The target is a DUF952 domain-containing protein.

Target sequence: MSIILHITSRRQWRQSKIAREYRDDTLDSDGFIHCSTLEQIIKVANALFHGRRDLVLLCIESDRVKAEIKYEGVKGGELYPHIYGPLNIDAVINVLDLKPDKNGMFQLPRELTVCPDKNYTA

Starting nanobody sequence: QVQLQESGGGLVQAGGSLRLSCAASGSVFPPEYMGWYRQAPGKLRELVAAIDRGSNTSYADSVKGRFTISRDNAKNTVYLQMNSLKAEDTAVYYCNAFEIDGGMYALYWGQGTQVTVSS

A model of the two together, with the target as the first chain:
Amino acid sequence: MSIILHITSRRQWRQSKIAREYRDDTLDSDGFIHCSTLEQIIKVANALFHGRRDLVLLCIESDRVKAEIKYEGVKGGELYPHIYGPLNIDAVINVLDLKPDKNGMFQLPRELTVCPDKNYTA
Amino acid sequence: QVQLQESGGGLVQAGGSLRLSCAASGSVFPPEYMGWYRQAPGKLRELVAAIDRGSNTSYADSVKGRFTISRDNAKNTVYLQMNSLKAEDTAVYYCNAFEIDGGMYALYWGQGTQVTVSS
């Protein structure tokens, strides 16, 4: 059992609950939904989503995802989880607000920091 | 293909200063995000300071007011000015950069530079 994480807007998440599946725009453009591990997520948030105040963090149980998950990356770089298809919403086990600080930078939500020792999640 | 090279580490007495540099080479500068991390023996790697493409910065609470991250786009270099150094700042300091390359997330790390603060 492992948790992977995905950042999206509150609006898009609400629409996905109505549709009963989640589709990120990158599924069409890149062929997959971008996900991150716990150790990767804040770097992604700060790099791509700086200052955004409308975000949620989807906590996804990878064993429940119906589409194929591949860990991929550029040569010599970190591997990121990619979901190759629509995300079934029953794989999302928690949804957390992802709010920036006054400088527009993100920190790991408190709900994820109270877990013991991050080194054992990978 | 971003490559990162840290420099400026060394041995310094408590209360002293060091300036770390992280020179980037590759196809695009500035990258989406650059950060300084540190890892002391037996401890987890922690974020120290970060700067994004828009020059917005963030700092760990333990270094606020003592450390400053900055960027010189003309030199493709990010700096960490470390003032009022304490023994607890002793660690290997790593620069990283985050880029999007062909639709793929790319995170690059430097080799690290040792900072040792003697009391």

All structures and binding effects described here are computed, not measured.

The first trial makes the replacement Asp101→Glu in the binder's third complementarity-determining region, CDR3 (residues are numbered sequentially along each chain). The starting design has no reliable placement on the target, so Asp101 has no contacts to assign. Predicted affinity is essentially unchanged. The variant does settle onto the target, with Glu101 against target Val74, but the same charge on a longer side chain brings no evident advantage. The starting design remains the baseline, the best design so far, on which each trial is built.

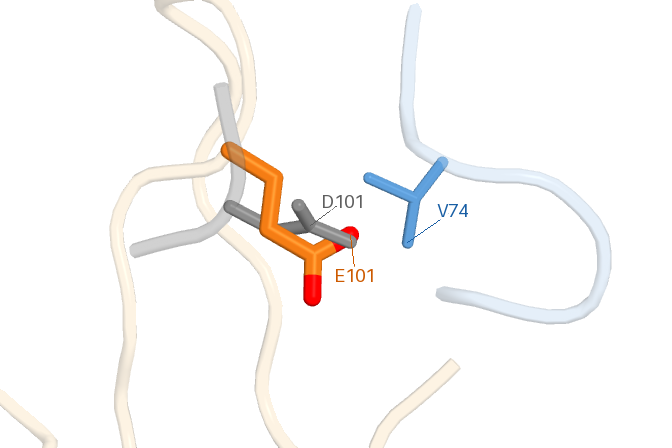
Binder Asp101→Glu beside target Val74, with the old side chain gray, the new one orange and target residues blue. Throughout, dashed lines are the polar contacts of just the one model drawn; only those that persist from model to model count as bonds in the text.

Trial 2 removes a CDR3 side chain with Tyr105→Gly, at a position whose contacts are likewise undefined. Computed binding goes down, and the baseline keeps its tyrosine. The variant cannot be placed reliably either, so contacts offer no explanation. In general, glycine gives up packing surface and makes a loop more flexible.

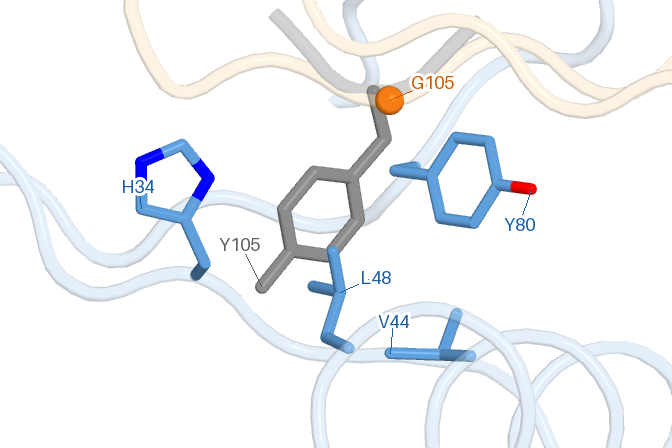
Binder Tyr105→Gly with target His34, Val44, Leu48 and Tyr80.

In trial 3, Tyr105→His puts a smaller, more polar ring at the same binder position. Predicted affinity decreases, again without a dependable binding geometry, and the replacement is dropped. Aromatic character alone seems insufficient to stand in for tyrosine.

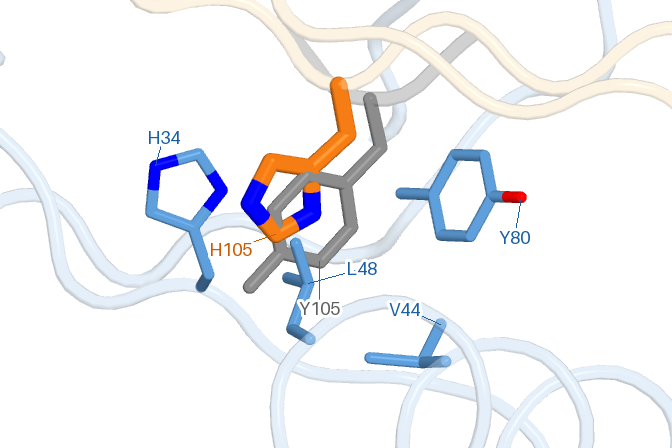
Binder Tyr105→His with target His34, Val44, Leu48 and Tyr80.

Trial 4 turns to CDR2 with Ser58→Tyr, exchanging a small polar residue, also without assignable contacts, for a large aromatic one. Predicted affinity increases greatly, and this design becomes the baseline. The binder now adopts a defined pose in which Tyr58 lies against target His50 and hydrogen-bonds to it. Tyrosine probably helps by offering a broad surface and carrying its hydroxyl much farther than serine can.

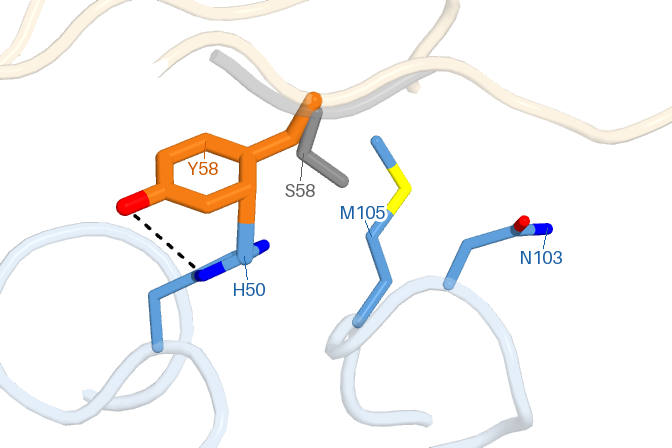
Binder Ser58→Tyr with target His50, Asn103 and Met105, the old binder superimposed on the new pose.

Trial 5 combines Gly103→Arg and Leu107→Asp in CDR3. In the baseline, the backbone of Gly103 hydrogen-bonds to target His34, and Leu107 rests against target Lys43. Computed binding goes up, and both replacements are carried forward.

Arg103 keeps the backbone bond, lies along target Asp30 and Phe32, and hydrogen-bonds to the Asp30 backbone. Asp107 forms a salt bridge with target Lys43 and a hydrogen bond with target Tyr80, although it sits near the like charge of target Glu78. The pose also shifts: binder Asn56 takes over from Tyr58 in packing against target His50, binder Phe98 and Met104 reach target Lys43 and Val74 respectively, and binder Leu47 leaves target Asn46 and Met105. The new polar bonds plausibly outweigh the repulsion, but neither replacement can be credited separately.

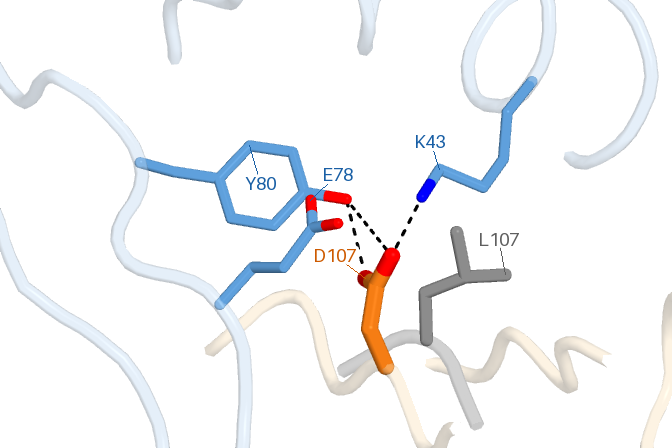
Binder Leu107→Asp with target Lys43, Glu78 and Tyr80.

Trial 6 pairs Arg103→Asp with Tyr105→His. Binder Arg103 engages target Asp30, Phe32 and His34, while Tyr105 now nestles among target His34, Val44, Leu48 and Tyr80. Predicted affinity decreases sharply, and the baseline stands. No trustworthy pose remains. An aspartate could be repelled by target Asp30, and histidine at 105 was already unfavorable alone, so both may contribute.

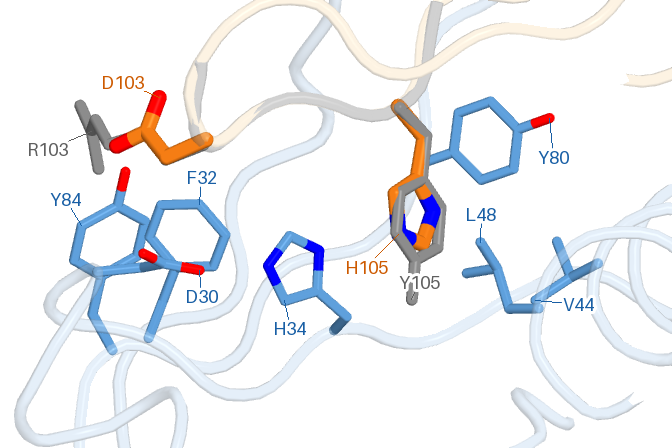
Binder Arg103→Asp and Tyr105→His with target Asp30, Phe32, His34, Val44, Leu48, Tyr80 and Tyr84.

In trial 7, Asn56→Tyr enlarges the CDR2 residue touching target His50, and Asp107→Asn neutralizes the CDR3 residue bonded to target Lys43 and Tyr80. Computed binding goes down steeply, and neither is kept. The variant has no well-defined position on the target. Asparagine resembles aspartate in shape but cannot form the salt bridge, which is one possible cause; crowding by the new ring at 56 is another.

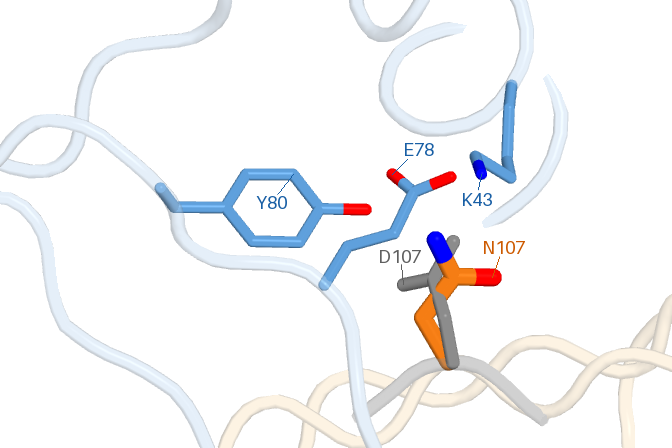
Binder Asp107→Asn with target Lys43, Glu78 and Tyr80, the variant superimposed on the earlier design's pose.

Trial 8 makes Tyr105→Arg, replacing the binder ring that contacts target His34, Val44, Leu48 and Tyr80. The result is a decrease in predicted affinity, so tyrosine stays. Arg105 retains three of those neighbors and hydrogen-bonds to target Ser36, but loses Leu48. Elsewhere, binder Arg45 gains a salt bridge with target Glu39, while binder Arg103 loses its backbone bond to target His34. Taken with the glycine and histidine results, this suggests that the partly hydrophobic site prefers a large, uncharged ring.

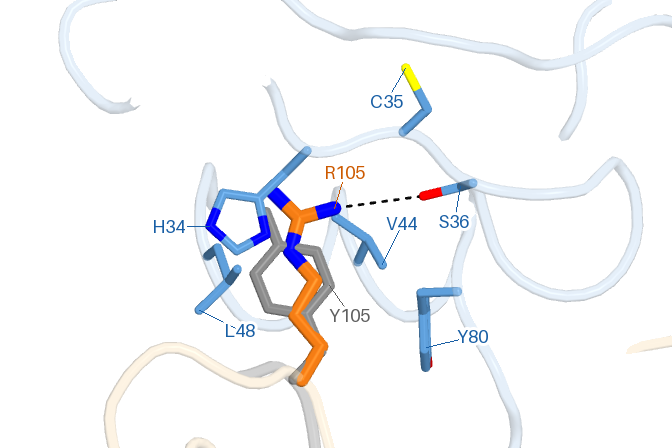
Binder Tyr105→Arg with target His34, Cys35, Ser36, Val44, Leu48 and Tyr80.

Trial 9 introduces Phe98→Leu in CDR3, where the phenylalanine touches target Lys43, Val44, Ala47 and Leu48. Predicted affinity increases, and Leu98 joins the baseline. The leucine touches only Lys43 and Val44, and binder Trp109 no longer packs against target Glu78, so the contacts do not account for the gain. A smaller hydrophobic side chain may simply let the surrounding loop sit more comfortably.

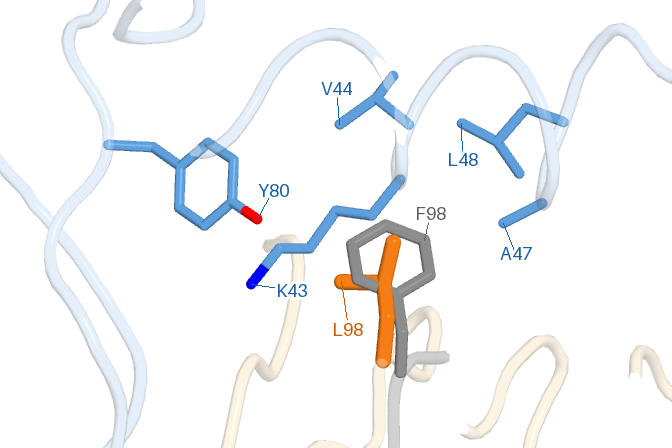
Binder Phe98→Leu with target Lys43, Val44, Ala47, Leu48 and Tyr80.

Trial 10 joins Asp52→Tyr in CDR2 with Met104→Gln in CDR3. Asp52 only grazes target Asn46 and His50, whereas Met104 lies among target Phe32, Glu72, Val74 and His82. Computed binding holds about level, leaving the baseline as it was. Tyr52 hydrogen-bonds to target Asn46 and reaches target Met105. Gln104 contacts target Gly73 and His82 and bonds to the Val74 backbone, giving up Phe32 and Glu72. Among other shifts, binder Tyr33 loses target Asn46 and Ala47. Gains and losses may cancel, though the effect of each replacement is unknown.

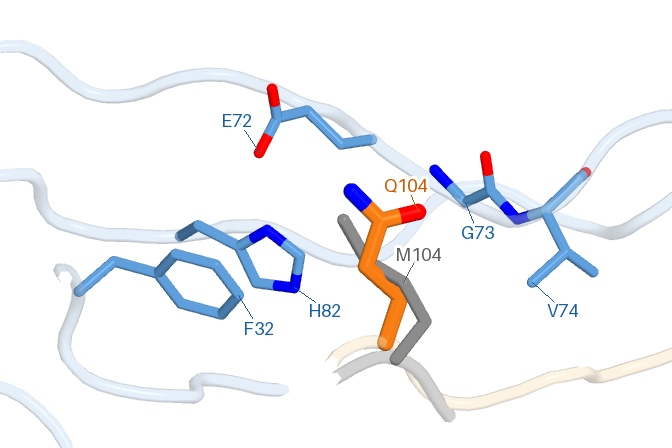
Binder Met104→Gln with target Phe32, Glu72, Gly73, Val74 and His82.

In trial 11, two binder rings become aliphatic through Tyr33→Val and Tyr58→Leu. Tyr33, in CDR1, covers Lys43, Asn46 and Ala47 in a helical part of the target, and Tyr58 now leans on target Met105 and Gln107. There is a large decrease in predicted affinity, and both tyrosines are retained. The variant cannot be positioned with confidence. The shorter side chains may fail to reach their partners, but either replacement could be responsible.

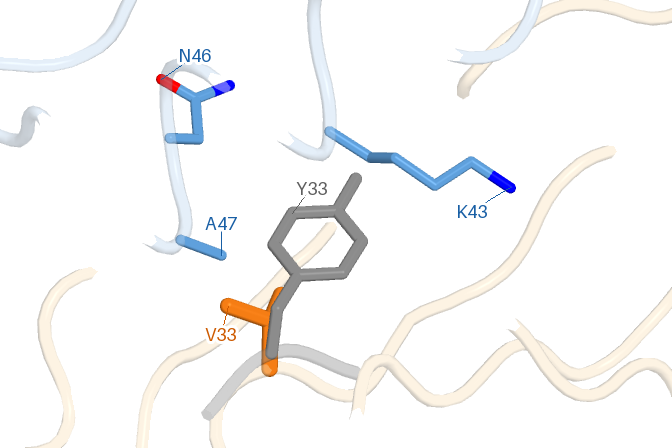
Binder Tyr33→Val with target Lys43, Asn46 and Ala47, the variant superimposed on the earlier design's pose.

Trial 12 makes Asn96→Gln at the base of CDR3, adding one methylene to a side chain that hydrogen-bonds to target Lys43. Computed binding goes down markedly, and the replacement is discarded. Gln96 merely brushes the lysine. Binder Tyr33 also loses that lysine, binder Asp107 loses a backbone-to-backbone hydrogen bond with target Glu78, and binder Tyr108 leaves target Val74. New contacts from binder Leu98 to target Ala47 and Leu48 do not compensate. The amide apparently must sit at just the right distance, so even a conservative replacement can disturb the surrounding network.

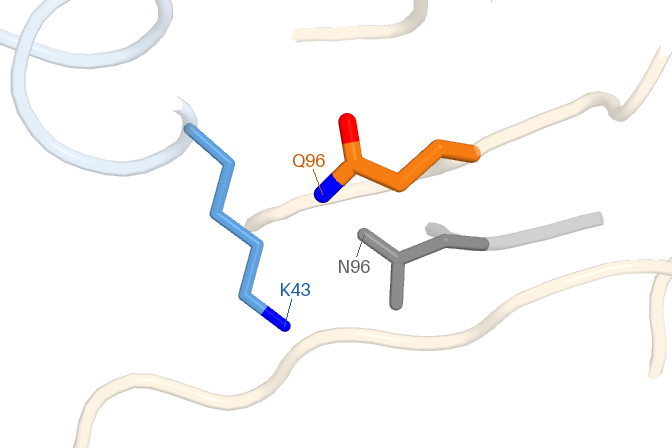
Binder Asn96→Gln with target Lys43.

Trial 13 combines Thr57→Ile in CDR2 with Tyr105→Thr in CDR3. Thr57 makes only marginal contact with target Met105, while binder Tyr105 occupies the site lined by target His34, Val44, Leu48 and Tyr80. Predicted affinity decreases greatly, and the baseline is unchanged. No reliable complex emerges. Earlier results at binder position 105 make loss of the ring the likelier cause, although a contribution from Ile57 cannot be excluded.

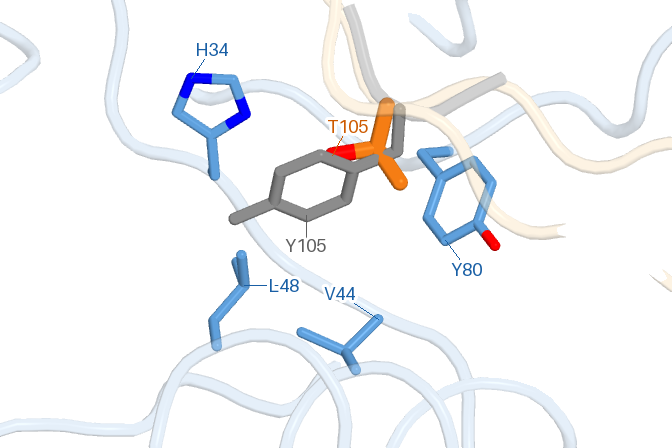
Binder Tyr105→Thr with target His34, Val44, Leu48 and Tyr80.

Trial 14 makes Asp107→Tyr. The binder's aspartate pairs with target Lys43, hydrogen-bonds to target Tyr80 and shares a backbone hydrogen bond with target Glu78. Computed binding goes down by a wide margin, so Asp107 stays. The variant lacks a credible pose. Losing the salt bridge probably matters, but leucine supported a defined pose without one, so the bulk of tyrosine may also be hard to accommodate.

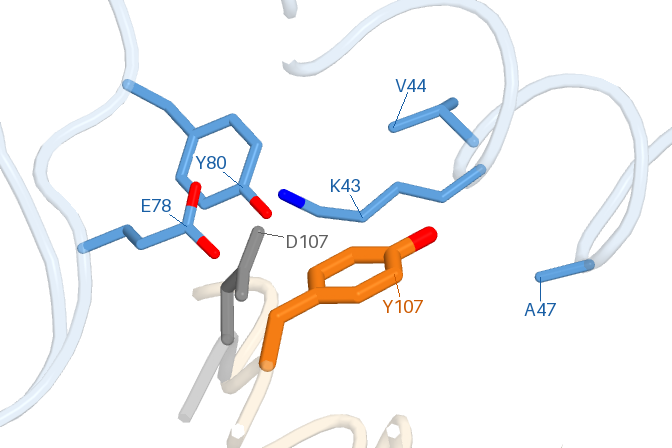
Binder Asp107→Tyr with target Lys43, Val44, Ala47, Glu78 and Tyr80.

In trial 15, Asp52→Asn removes the charge from the CDR2 residue that skims target Asn46 and His50. Computed binding goes up, and the variant becomes the baseline. Asn52 hydrogen-bonds to the backbone of target Asn46, while nearby binder Asn56 gains a hydrogen bond to target His50 and contact with target Met105. A likely reason is that an amide can donate a hydrogen bond to a backbone carbonyl, which a carboxylate cannot.

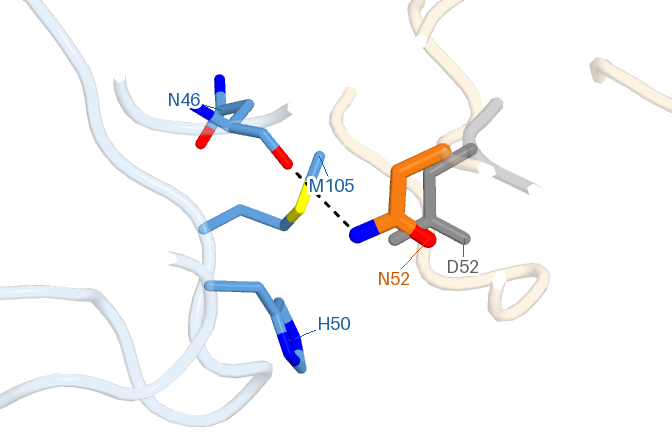
Binder Asp52→Asn with target Asn46, His50 and Met105.

Trial 16 makes Leu98→Met in CDR3, where the leucine sits against target Lys43 and Val44. Predicted affinity shows no clear change, and Leu98 is kept. Met98 retains only the Lys43 contact. As with the move from phenylalanine to leucine, touching less of the target carries no evident penalty here, and a medium-sized hydrophobic side chain seems sufficient.

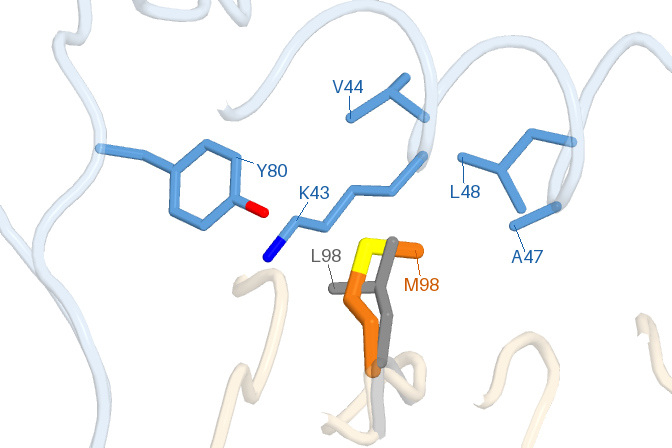
Binder Leu98→Met with target Lys43, Val44, Ala47, Leu48 and Tyr80.

Trial 17 introduces Tyr33→Leu at the CDR1 position facing target Lys43, Asn46 and Ala47. Computed binding stays about the same, and the baseline keeps Tyr33. Leucine preserves all three contacts. Binder Glu32 and Leu98 gain contact with target Ala47, while binder Asn52 loses its bond to the target backbone. Position 33 therefore appears not to need a ring, which suggests that the loss in trial 11 came from the shorter, beta-branched valine, from the replacement at 58, or from both.

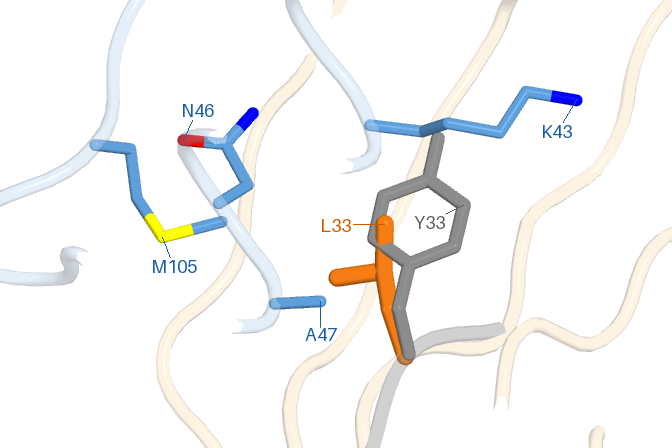
Binder Tyr33→Leu with target Lys43, Asn46, Ala47 and Met105.

In trial 18, Ala106→Leu enlarges a CDR3 side chain that touches target Val74. Predicted affinity is little altered, and the replacement is not adopted. Leu106 still touches only Val74. Small gains elsewhere, such as binder Trp109 meeting target Glu39, come with losses that include the backbone bond from binder Arg103 to target His34 and the contact of binder Met104 with target Phe32. The added bulk seems to redistribute contacts without improving the fit.

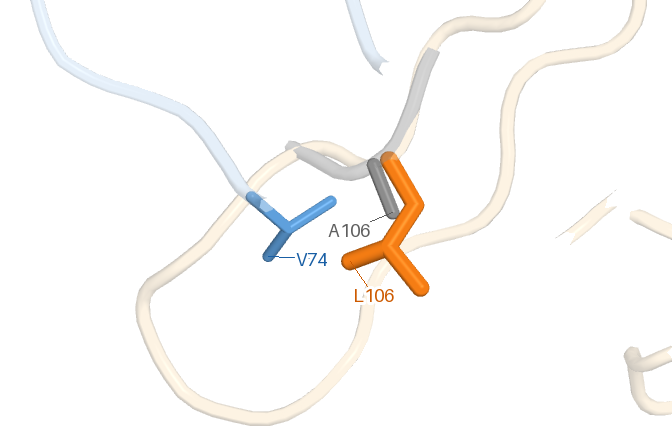
Binder Ala106→Leu with target Val74.

The best design overall is the baseline established in trial 15. It carries Asp52→Asn, Ser58→Tyr, Phe98→Leu, Gly103→Arg and Leu107→Asp. Its interface is modelled with confidence, and its predicted affinity is far above that of the starting design.

Final sequence: QVQLQESGGGLVQAGGSLRLSCAASGSVFPPEYMGWYRQAPGKLRELVAAINRGSNTYYADSVKGRFTISRDNAKNTVYLQMNSLKAEDTAVYYCNALEIDGRMYADYWGQGTQVTVSS

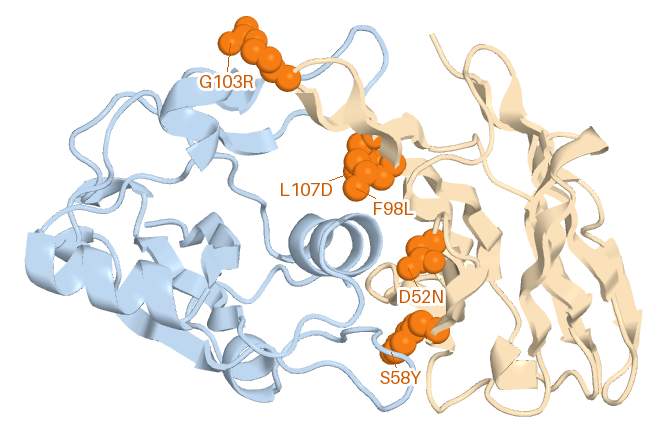
The whole final complex, with the target pale blue, the binder pale orange and the side chains that differ from the start as orange spheres.

Against this target, the predictions favor an interface carried mainly by CDR3. Target Lys43 is best met by a short amide at binder position 96 and an aspartate at 107, with leucine or methionine at 98 alongside. Binder position 105 favors tyrosine, seated among target His34, Val44, Leu48 and Tyr80. Arginine at binder position 103 appears to suit target Asp30 and Phe32, though its contribution was never isolated. In CDR2, the predictions favor a hydrogen-bond donor, asparagine, at 52 facing the backbone of target Asn46, and tyrosine at 58 against target Met105 and Gln107. CDR1 position 33 accepts either tyrosine or leucine.

The predictions argue against small or charged side chains at binder position 105, a longer amide at 96 and a bulky ring at 107. Extra size at 101 or 106 brings no computed benefit, and at 98 the fit of the side chain appears to matter more than how much of the target it touches.